# Side-chain swaps in a minibinder against a phage gp6-like head-tail connector protein

A proline in a loop just beyond a strand was the landmark of the site, which also took in the target's N-terminus and one face of a helix. The target was a phage gp6-like head-tail connector protein from Enterobacterales, and the binder was an 82-residue helical minibinder.

Target sequence: MSLPTIEELKRQCYIDGDHDNDLLLQFLSAAVSEVERVTNRKLTPEKPDKDDPDTLFLSADIALRLKQMVGFWYENREGQSLPDSLYRHLRDYRRRP

Starting binder: SALEDAQQEFRDIMRDIRRIAKQHGYELPEDATAEQSQAVLRKFAPGVESDPGLVPAYFELVRLMAQRQRVAAEIRALEAAQ

Modelled complex:
Amino acid sequence: MSLPTIEELKRQCYIDGDHDNDLLLQFLSAAVSEVERVTNRKLTPEKPDKDDPDTLFLSADIALRLKQMVGFWYENREGQSLPDSLYRHLRDYRRRP
Amino acid sequence: SALEDAQQEFRDIMRDIRRIAKQHGYELPEDATAEQSQAVLRKFAPGVESDPGLVPAYFELVRLMAQRQRVAAEIRALEAAQ
């Protein structure tokens, strides 16, 4: 499965136990939304049979970026902006017809 | 109105969350709170590692929870402006 699991998120954040699972899942939901906003594409867990500029396959690279976003927010809960380098990376996936 | 539109969007999101939950054996009340809705997603998370058939529902719930949070915040902001 390409969408980060709760155990992968816990490893990203160095969490032992289940006390922050809801928070991690909330951050994961936010990370998916942010990727879709920045790329203007709908993230999909299944590789499409044909090219579709409106969808973005949840590749290993995108999954890594989702984990990085969750980890950043977990450590920076005061509303700090994500690093510019992450946004530059996501721009490469922007919808271009 | 903007408030009425946001309230309708919220109801549509909740309908979809409740549909997916029910399809997988979880009943949610029509007025489910954020915590109750999140608990459904939390129940999917462990199962997905052992059952790949749950991946589409898990992913859809992740997206719907993000939408729910955004629309709920919009509703609160619009109500505060009245």

All structures and binding outcomes here were predicted computationally, and none was measured in an experiment. Each variant was built on the running best and compared with it.

## 1. p.Arg63Asn

The swap p.Arg63Asn was predicted to be damaging and was not kept. Arg63, on binder helix 3, had formed a salt bridge with target Glu36 while lying against the like-charged target Lys42. With asparagine, the binder could not be placed reliably, possibly because a short, neutral side chain could not replace that ion pair.

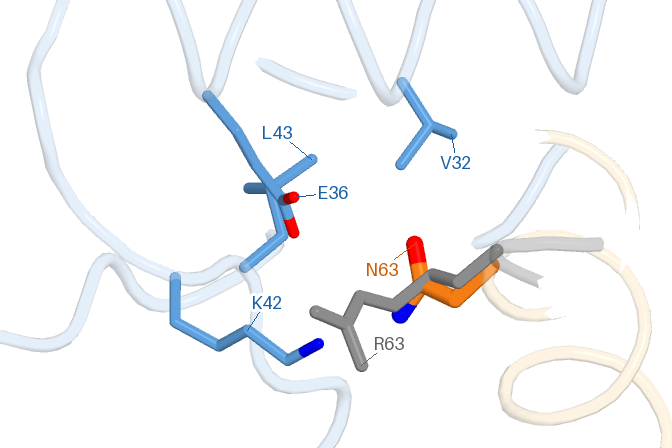
The p.Arg63Asn swap, with the old side chain gray, the new one orange, and target Val32, Glu36, Lys42 and Leu43 blue. Each close-up shows one of several predicted models, with close polar atoms joined by dashes; a bond that most other predictions lack is treated as absent in the text.

## 2. p.Ala66Leu

Predicted affinity fell with p.Ala66Leu, so alanine stayed. This residue of binder helix 3 had rested against Ser29 on the target helix. The leucine variant gave no dependable arrangement of the two chains, suggesting that a branched side chain was too bulky where the helices met.

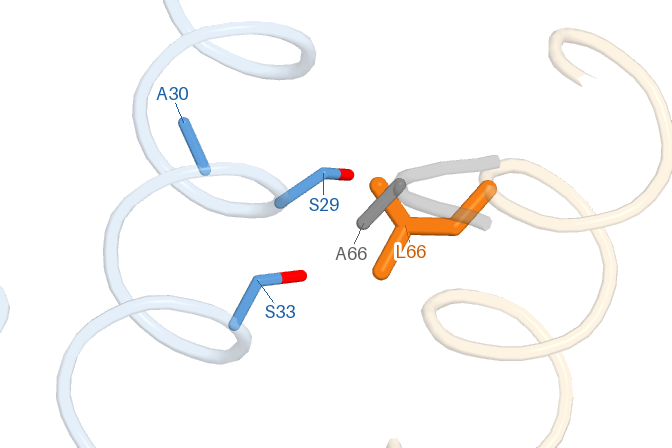
The p.Ala66Leu swap beside target Ser29, Ala30 and Ser33.

## 3. p.Gln38Lys

On binder helix 2, p.Gln38Lys lowered predicted affinity and was dropped. Glutamine had lain against target Asp22 and hydrogen-bonded to its backbone. Lysine might seem a natural partner for aspartate, but the modelled complex became uncertain. The neutral amide may have suited that backbone contact better.

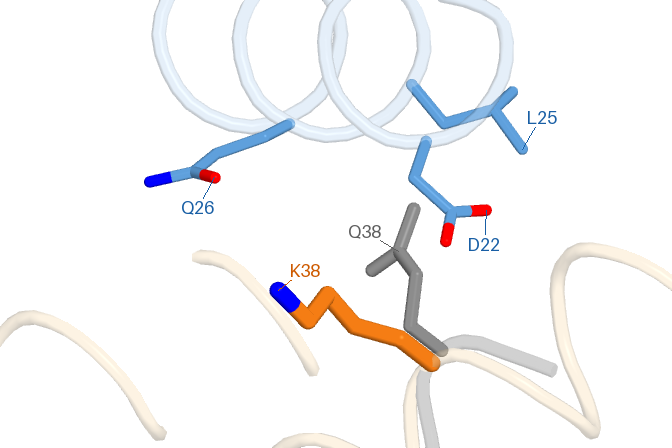
The p.Gln38Lys swap with target Asp22, Leu25 and Gln26.

## 4. p.Glu49Pro

The p.Glu49Pro variant was predicted to be damaging, leaving the starting design as the running best. Glu49, on binder helix 2, had touched target Thr5, and no reliable binding geometry emerged after the swap. Proline lacks the backbone hydrogen that helices use for bonding, so it may have distorted this segment.

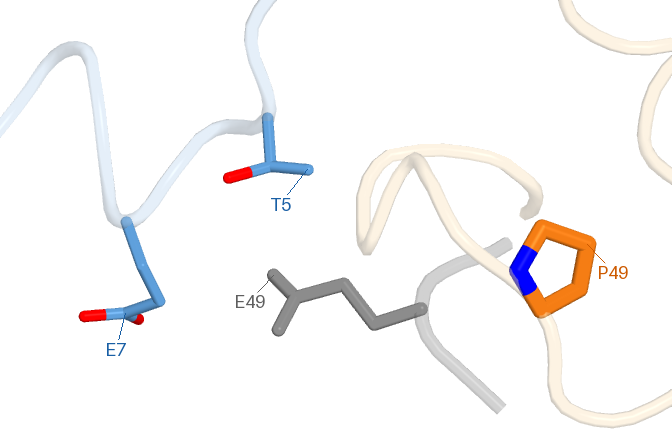
The p.Glu49Pro swap near target Thr5 and Glu7.

## 5. p.Phe59His

Predicted affinity rose with p.Phe59His, which became the running best. Phe59, on binder helix 3, had nestled among target Leu3, Leu43, Thr44, Pro45 and Leu58. Histidine gave up Leu58, kept the others and added a hydrogen bond to the backbone of Leu43 in the target strand. Binder Val55 also shifted from target Met1 to Ser2. A compact ring with a polar edge apparently suited the pocket in this design.

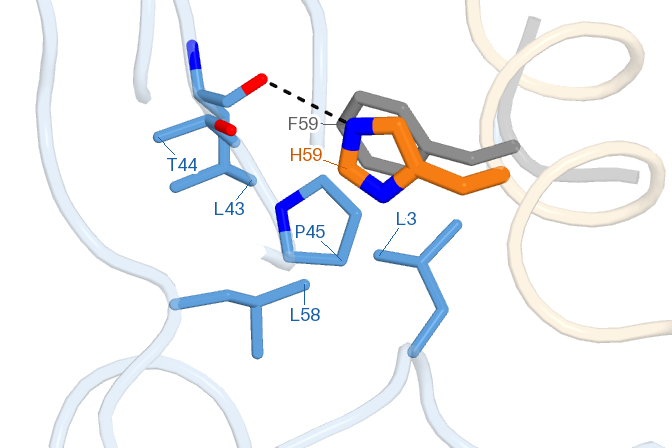
The p.Phe59His swap among target Leu3, Leu43, Thr44, Pro45 and Leu58.

## 6. p.His59Tyr + p.Val62Phe

Together, p.His59Tyr + p.Val62Phe were predicted to be severely damaging, and neither was kept. Binder His59 had occupied the pocket by the target strand, while binder Val62 had fitted against target Leu3, Leu28 and Ser29. With both enlarged, the binder found no convincing position. Crowding was a plausible cause, although the variant did not separate the two swaps.

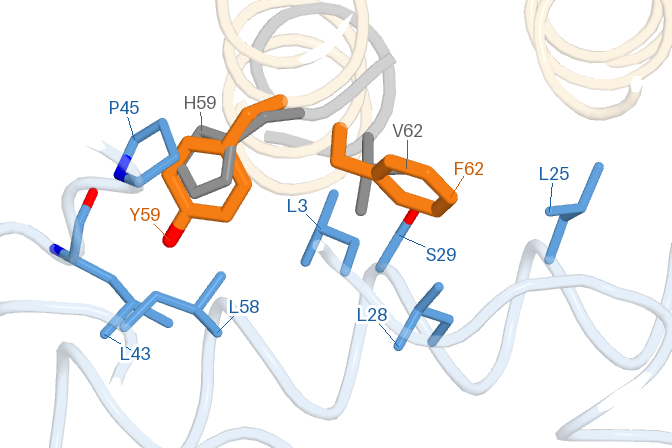
The p.His59Tyr + p.Val62Phe swaps with target Leu3, Leu25, Leu28, Ser29, Leu43, Pro45 and Leu58.

## 7. p.Leu41Arg + p.Ala45Glu

Predicted affinity fell sharply with p.Leu41Arg + p.Ala45Glu, and the pair was discarded. In the running best, Leu41 and Ala45 of binder helix 2 both leaned on target Leu25. The variant yielded no trustworthy complex, probably because charged groups are costly to bury against a leucine, though either swap could have been responsible.

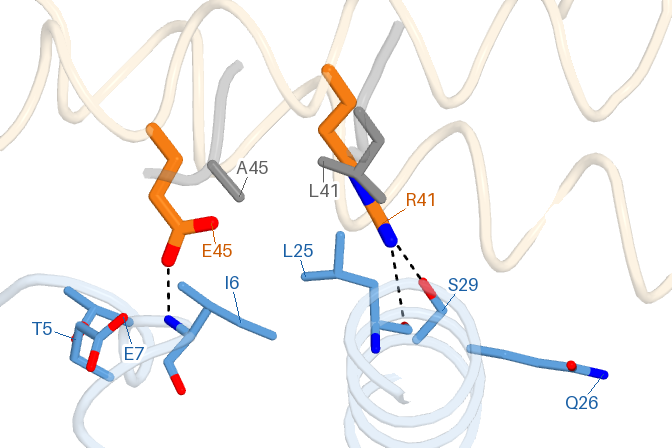
The p.Leu41Arg + p.Ala45Glu swaps with target Thr5, Ile6, Glu7, Leu25, Gln26 and Ser29.

## 8. p.Val55Tyr

The swap p.Val55Tyr was predicted to be advantageous and joined His59 in the running best. At this position on binder helix 3, valine and tyrosine both contacted Ser2 in the target's N-terminal loop, so the contacts alone did not explain the gain. The broader ring may have covered the loop more fully.

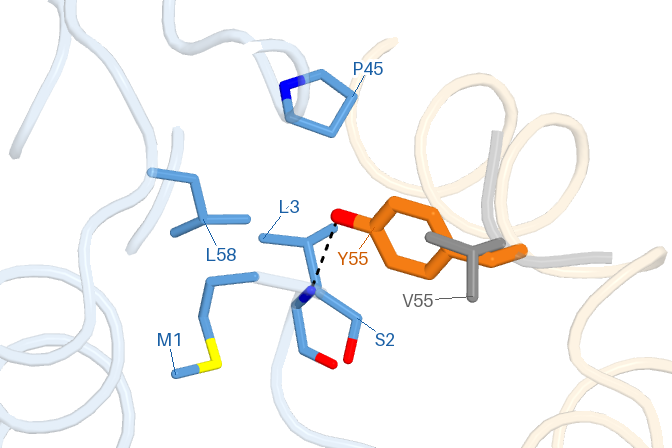
The p.Val55Tyr swap beside target Met1, Ser2, Leu3, Pro45 and Leu58.

## 9. p.Gln38Leu + p.Ala45Arg

With p.Gln38Leu + p.Ala45Arg, predicted affinity fell steeply, and the running best stood. Binder Gln38 had been touching target Gln26, and binder Ala45 target Leu25. The variant's placement was too uncertain to assign new contacts. Losing a polar amide, forcing a long cation against a leucine, or both could have accounted for the result.

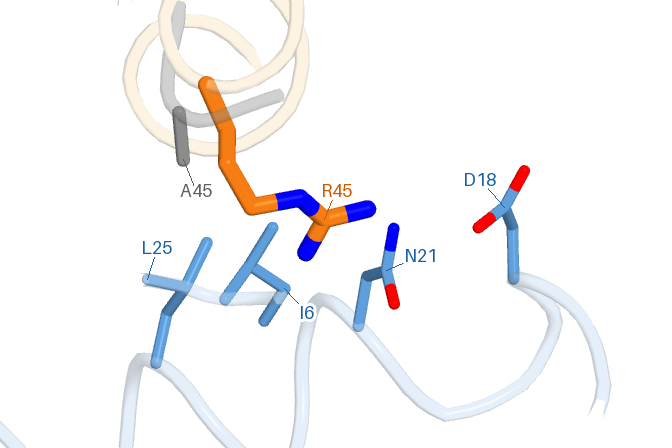
The p.Ala45Arg swap, laid onto the earlier design's pose, with target Ile6, Asp18, Asn21 and Leu25.

## 10. p.Tyr55Glu

The p.Tyr55Glu variant was predicted to be damaging, so the binder retained tyrosine. Glutamate still reached target Ser2, and no change of partner accounted for the loss. Since valine had also ranked below tyrosine, a broad aromatic surface seemed the better match for this loop.

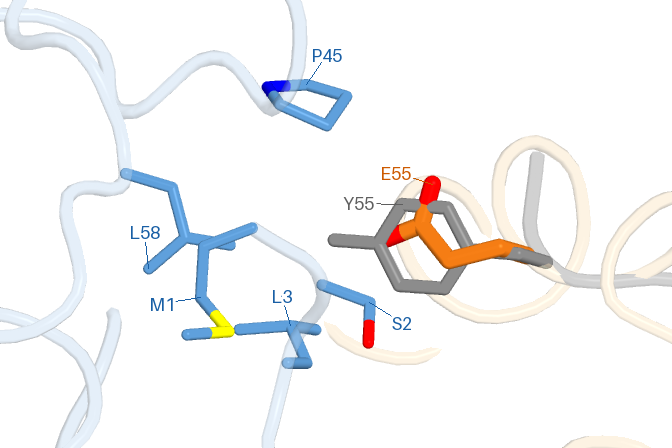
The p.Tyr55Glu swap beside target Met1, Ser2, Leu3, Pro45 and Leu58.

## 11. p.Ala66Gly

Predicted affinity rose with p.Ala66Gly, and the swap was carried forward. Alanine had sat against target Ser29, whereas glycine only grazed Ser29 and Ser33. Nearby, binder Val62 gained contact with target Val32 and binder Arg63 with target Glu36, while binder Tyr58 lost target Thr5. Removing the methyl group may have let the helices settle closer, consistent with the poorer showing of leucine here.

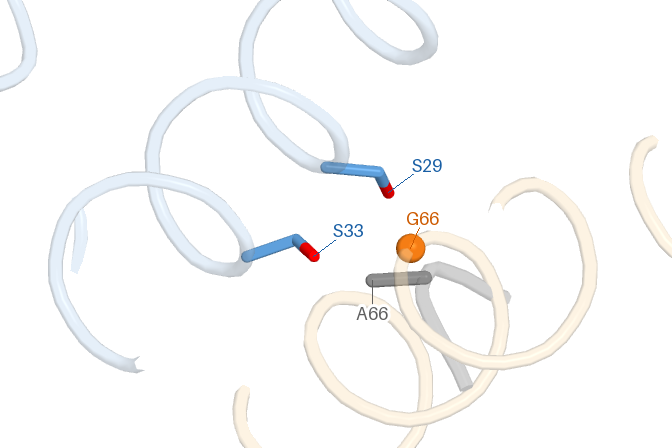
The p.Ala66Gly swap opposite target Ser29 and Ser33.

## 12. p.Arg42His

The swap p.Arg42His was predicted to be highly damaging and was set aside. Arg42, on binder helix 2, had lain against target Asp22 and formed a salt bridge with it. Histidine, shorter and mostly uncharged, met target Asn21 instead. The lost ion pair probably outweighed a new contact between binder Tyr58 and target Leu25.

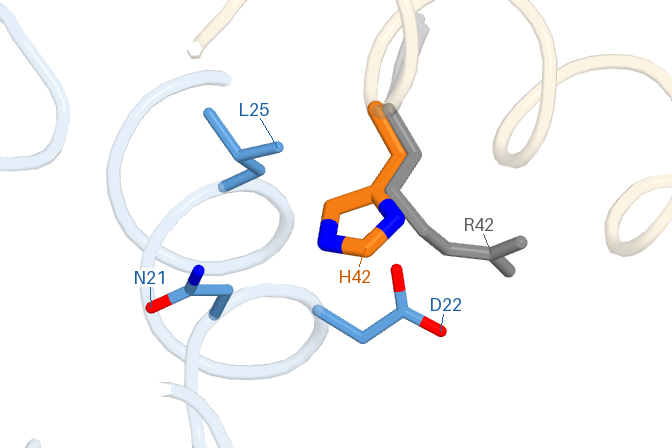
The p.Arg42His swap near target Asn21, Asp22 and Leu25.

## 13. p.His59Gly

The p.His59Gly variant brought a large fall in predicted affinity and was not adopted. Glycine merely brushed target Leu3, giving up histidine's contacts with target Leu43, Thr44 and Pro45 and its hydrogen bond to the strand. The pocket was presumably left empty, and the binder helix may also have loosened.

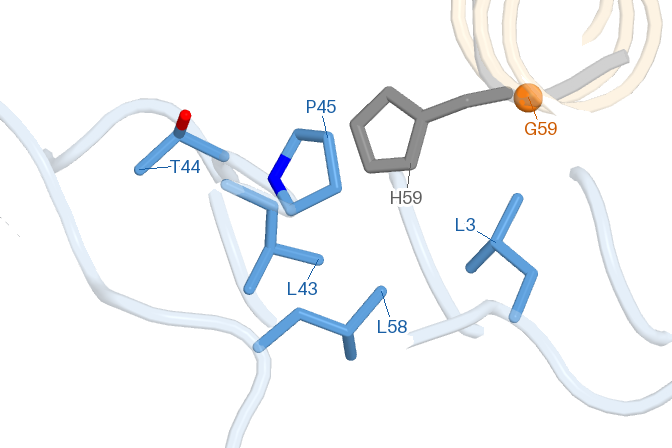
The p.His59Gly swap among target Leu3, Leu43, Thr44, Pro45 and Leu58.

## 14. p.Glu49Asn + p.Tyr58Trp

The combination p.Glu49Asn + p.Tyr58Trp was predicted to be strongly damaging and was rejected. Binder Glu49 had hydrogen-bonded to target Thr5 and touched Glu7, but asparagine held no lasting contact. Binder Tyr58 had met target Leu3 and bonded to the backbone of target Pro4, whereas tryptophan, lacking the hydroxyl, lay against target Leu25 and Leu28. Binder Pro46 picked up target Thr5. Either swap may have loosened the hold on the target's N-terminal segment.

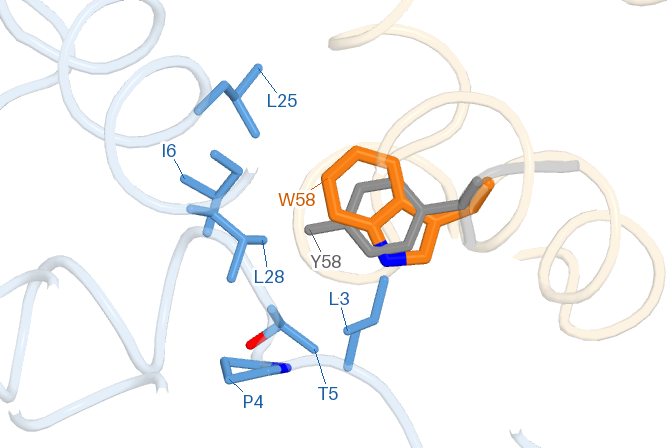
The p.Tyr58Trp swap with target Leu3, Pro4, Thr5, Ile6, Leu25 and Leu28.

## 15. p.His59Tyr

On its own, p.His59Tyr lowered predicted affinity, and histidine remained. Tyrosine reached target Leu58 and hydrogen-bonded to the backbones of target Leu43 and Thr44, while binder Gln38 gained a bond to target Asp22. However, the ring no longer packed against Leu43, and binder Arg63 lost its packing with target Glu36. The longer side chain may have shifted helix 3 unfavorably.

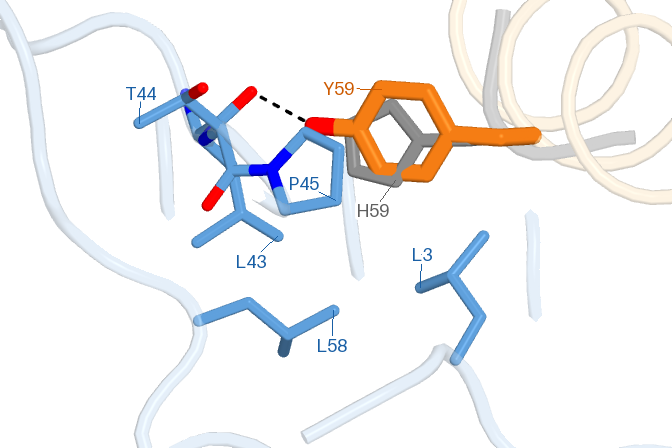
The p.His59Tyr swap among target Leu3, Leu43, Thr44, Pro45 and Leu58.

## 16. p.Pro46Glu + p.His59Phe

The pair p.Pro46Glu + p.His59Phe was predicted to be advantageous and entered the running best. Phenylalanine regained target Leu58 but gave up the hydrogen bond to target Leu43, and binder Glu49 lost target Thr5 and Glu7. Neither residue at binder position 46 touched the target consistently, although replacing proline may have steadied helix 2. Histidine had outranked phenylalanine in an earlier background, and neither swap could be credited separately here.

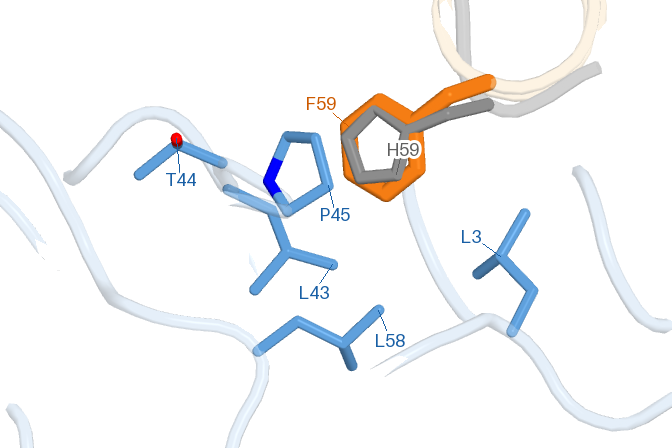
The p.His59Phe swap among target Leu3, Leu43, Thr44, Pro45 and Leu58.

## 17. p.Phe59Tyr

Predicted affinity fell with p.Phe59Tyr, so phenylalanine stayed. Tyrosine kept the same neighbors and added hydrogen bonds to the backbones of target Leu43 and Thr44. Binder helix 2 gained contacts with target Thr5, Ile6 and Leu25, while binder Arg70 lost its bond to target Ser33. The contacts did not readily explain the fall, though accommodating the hydroxyl may again have displaced helix 3.

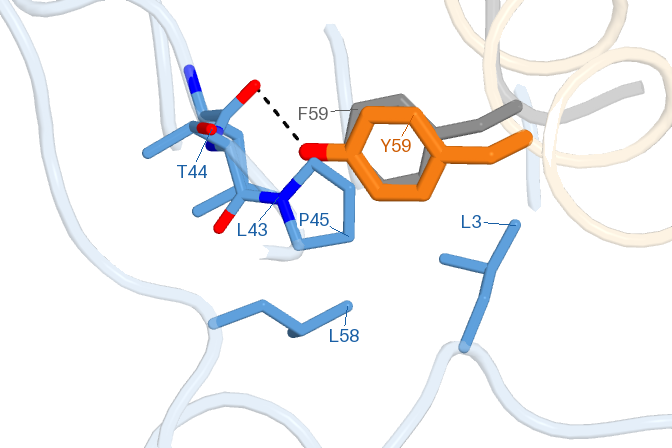
The p.Phe59Tyr swap among target Leu3, Leu43, Thr44, Pro45 and Leu58.

## The resulting design and the target's preferences

The best design overall was variant 16, with a predicted affinity far above that of the start. It carried p.Pro46Glu + p.Val55Tyr + p.Ala66Gly, position 59 having returned to phenylalanine.

Final binder: SALEDAQQEFRDIMRDIRRIAKQHGYELPEDATAEQSQAVLRKFAEGVESDPGLYPAYFELVRLMGQRQRVAAEIRALEAAQ

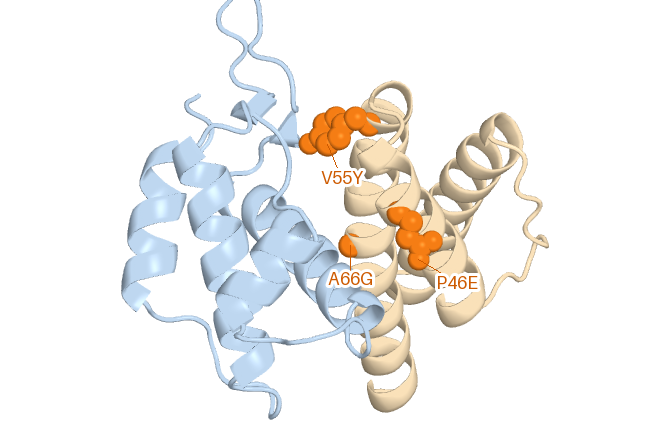
The whole final complex, with the target pale blue, the binder pale orange and the side chains that differ from the start as orange spheres.

On binder helix 3, the predictions favored phenylalanine or histidine at position 59, in the pocket by target Leu3, Leu43 and Pro45. They also favored tyrosine at 55, which in the final complex lay against target Ser2 and Pro45 and bonded to the backbone of Leu3. Facing the target helix, the preferred design had a compact valine at 62, glycine at 66, Arg63 paired with target Glu36, and Arg70 bonded to target Ser33.

On binder helix 2, the predictions favored Gln38 and Arg42 at target Asp22, with nonpolar Leu41 and Ala45 over target Leu25. Charged residues at 41 and 45 and a ring at 62 appeared only in double swaps, all of which fared much worse. Single swaps argued against removing either salt bridge, adding bulk at 66, placing proline at 49, and putting glycine or tyrosine at 59, where extra hydrogen bonds did not bring higher predicted affinity.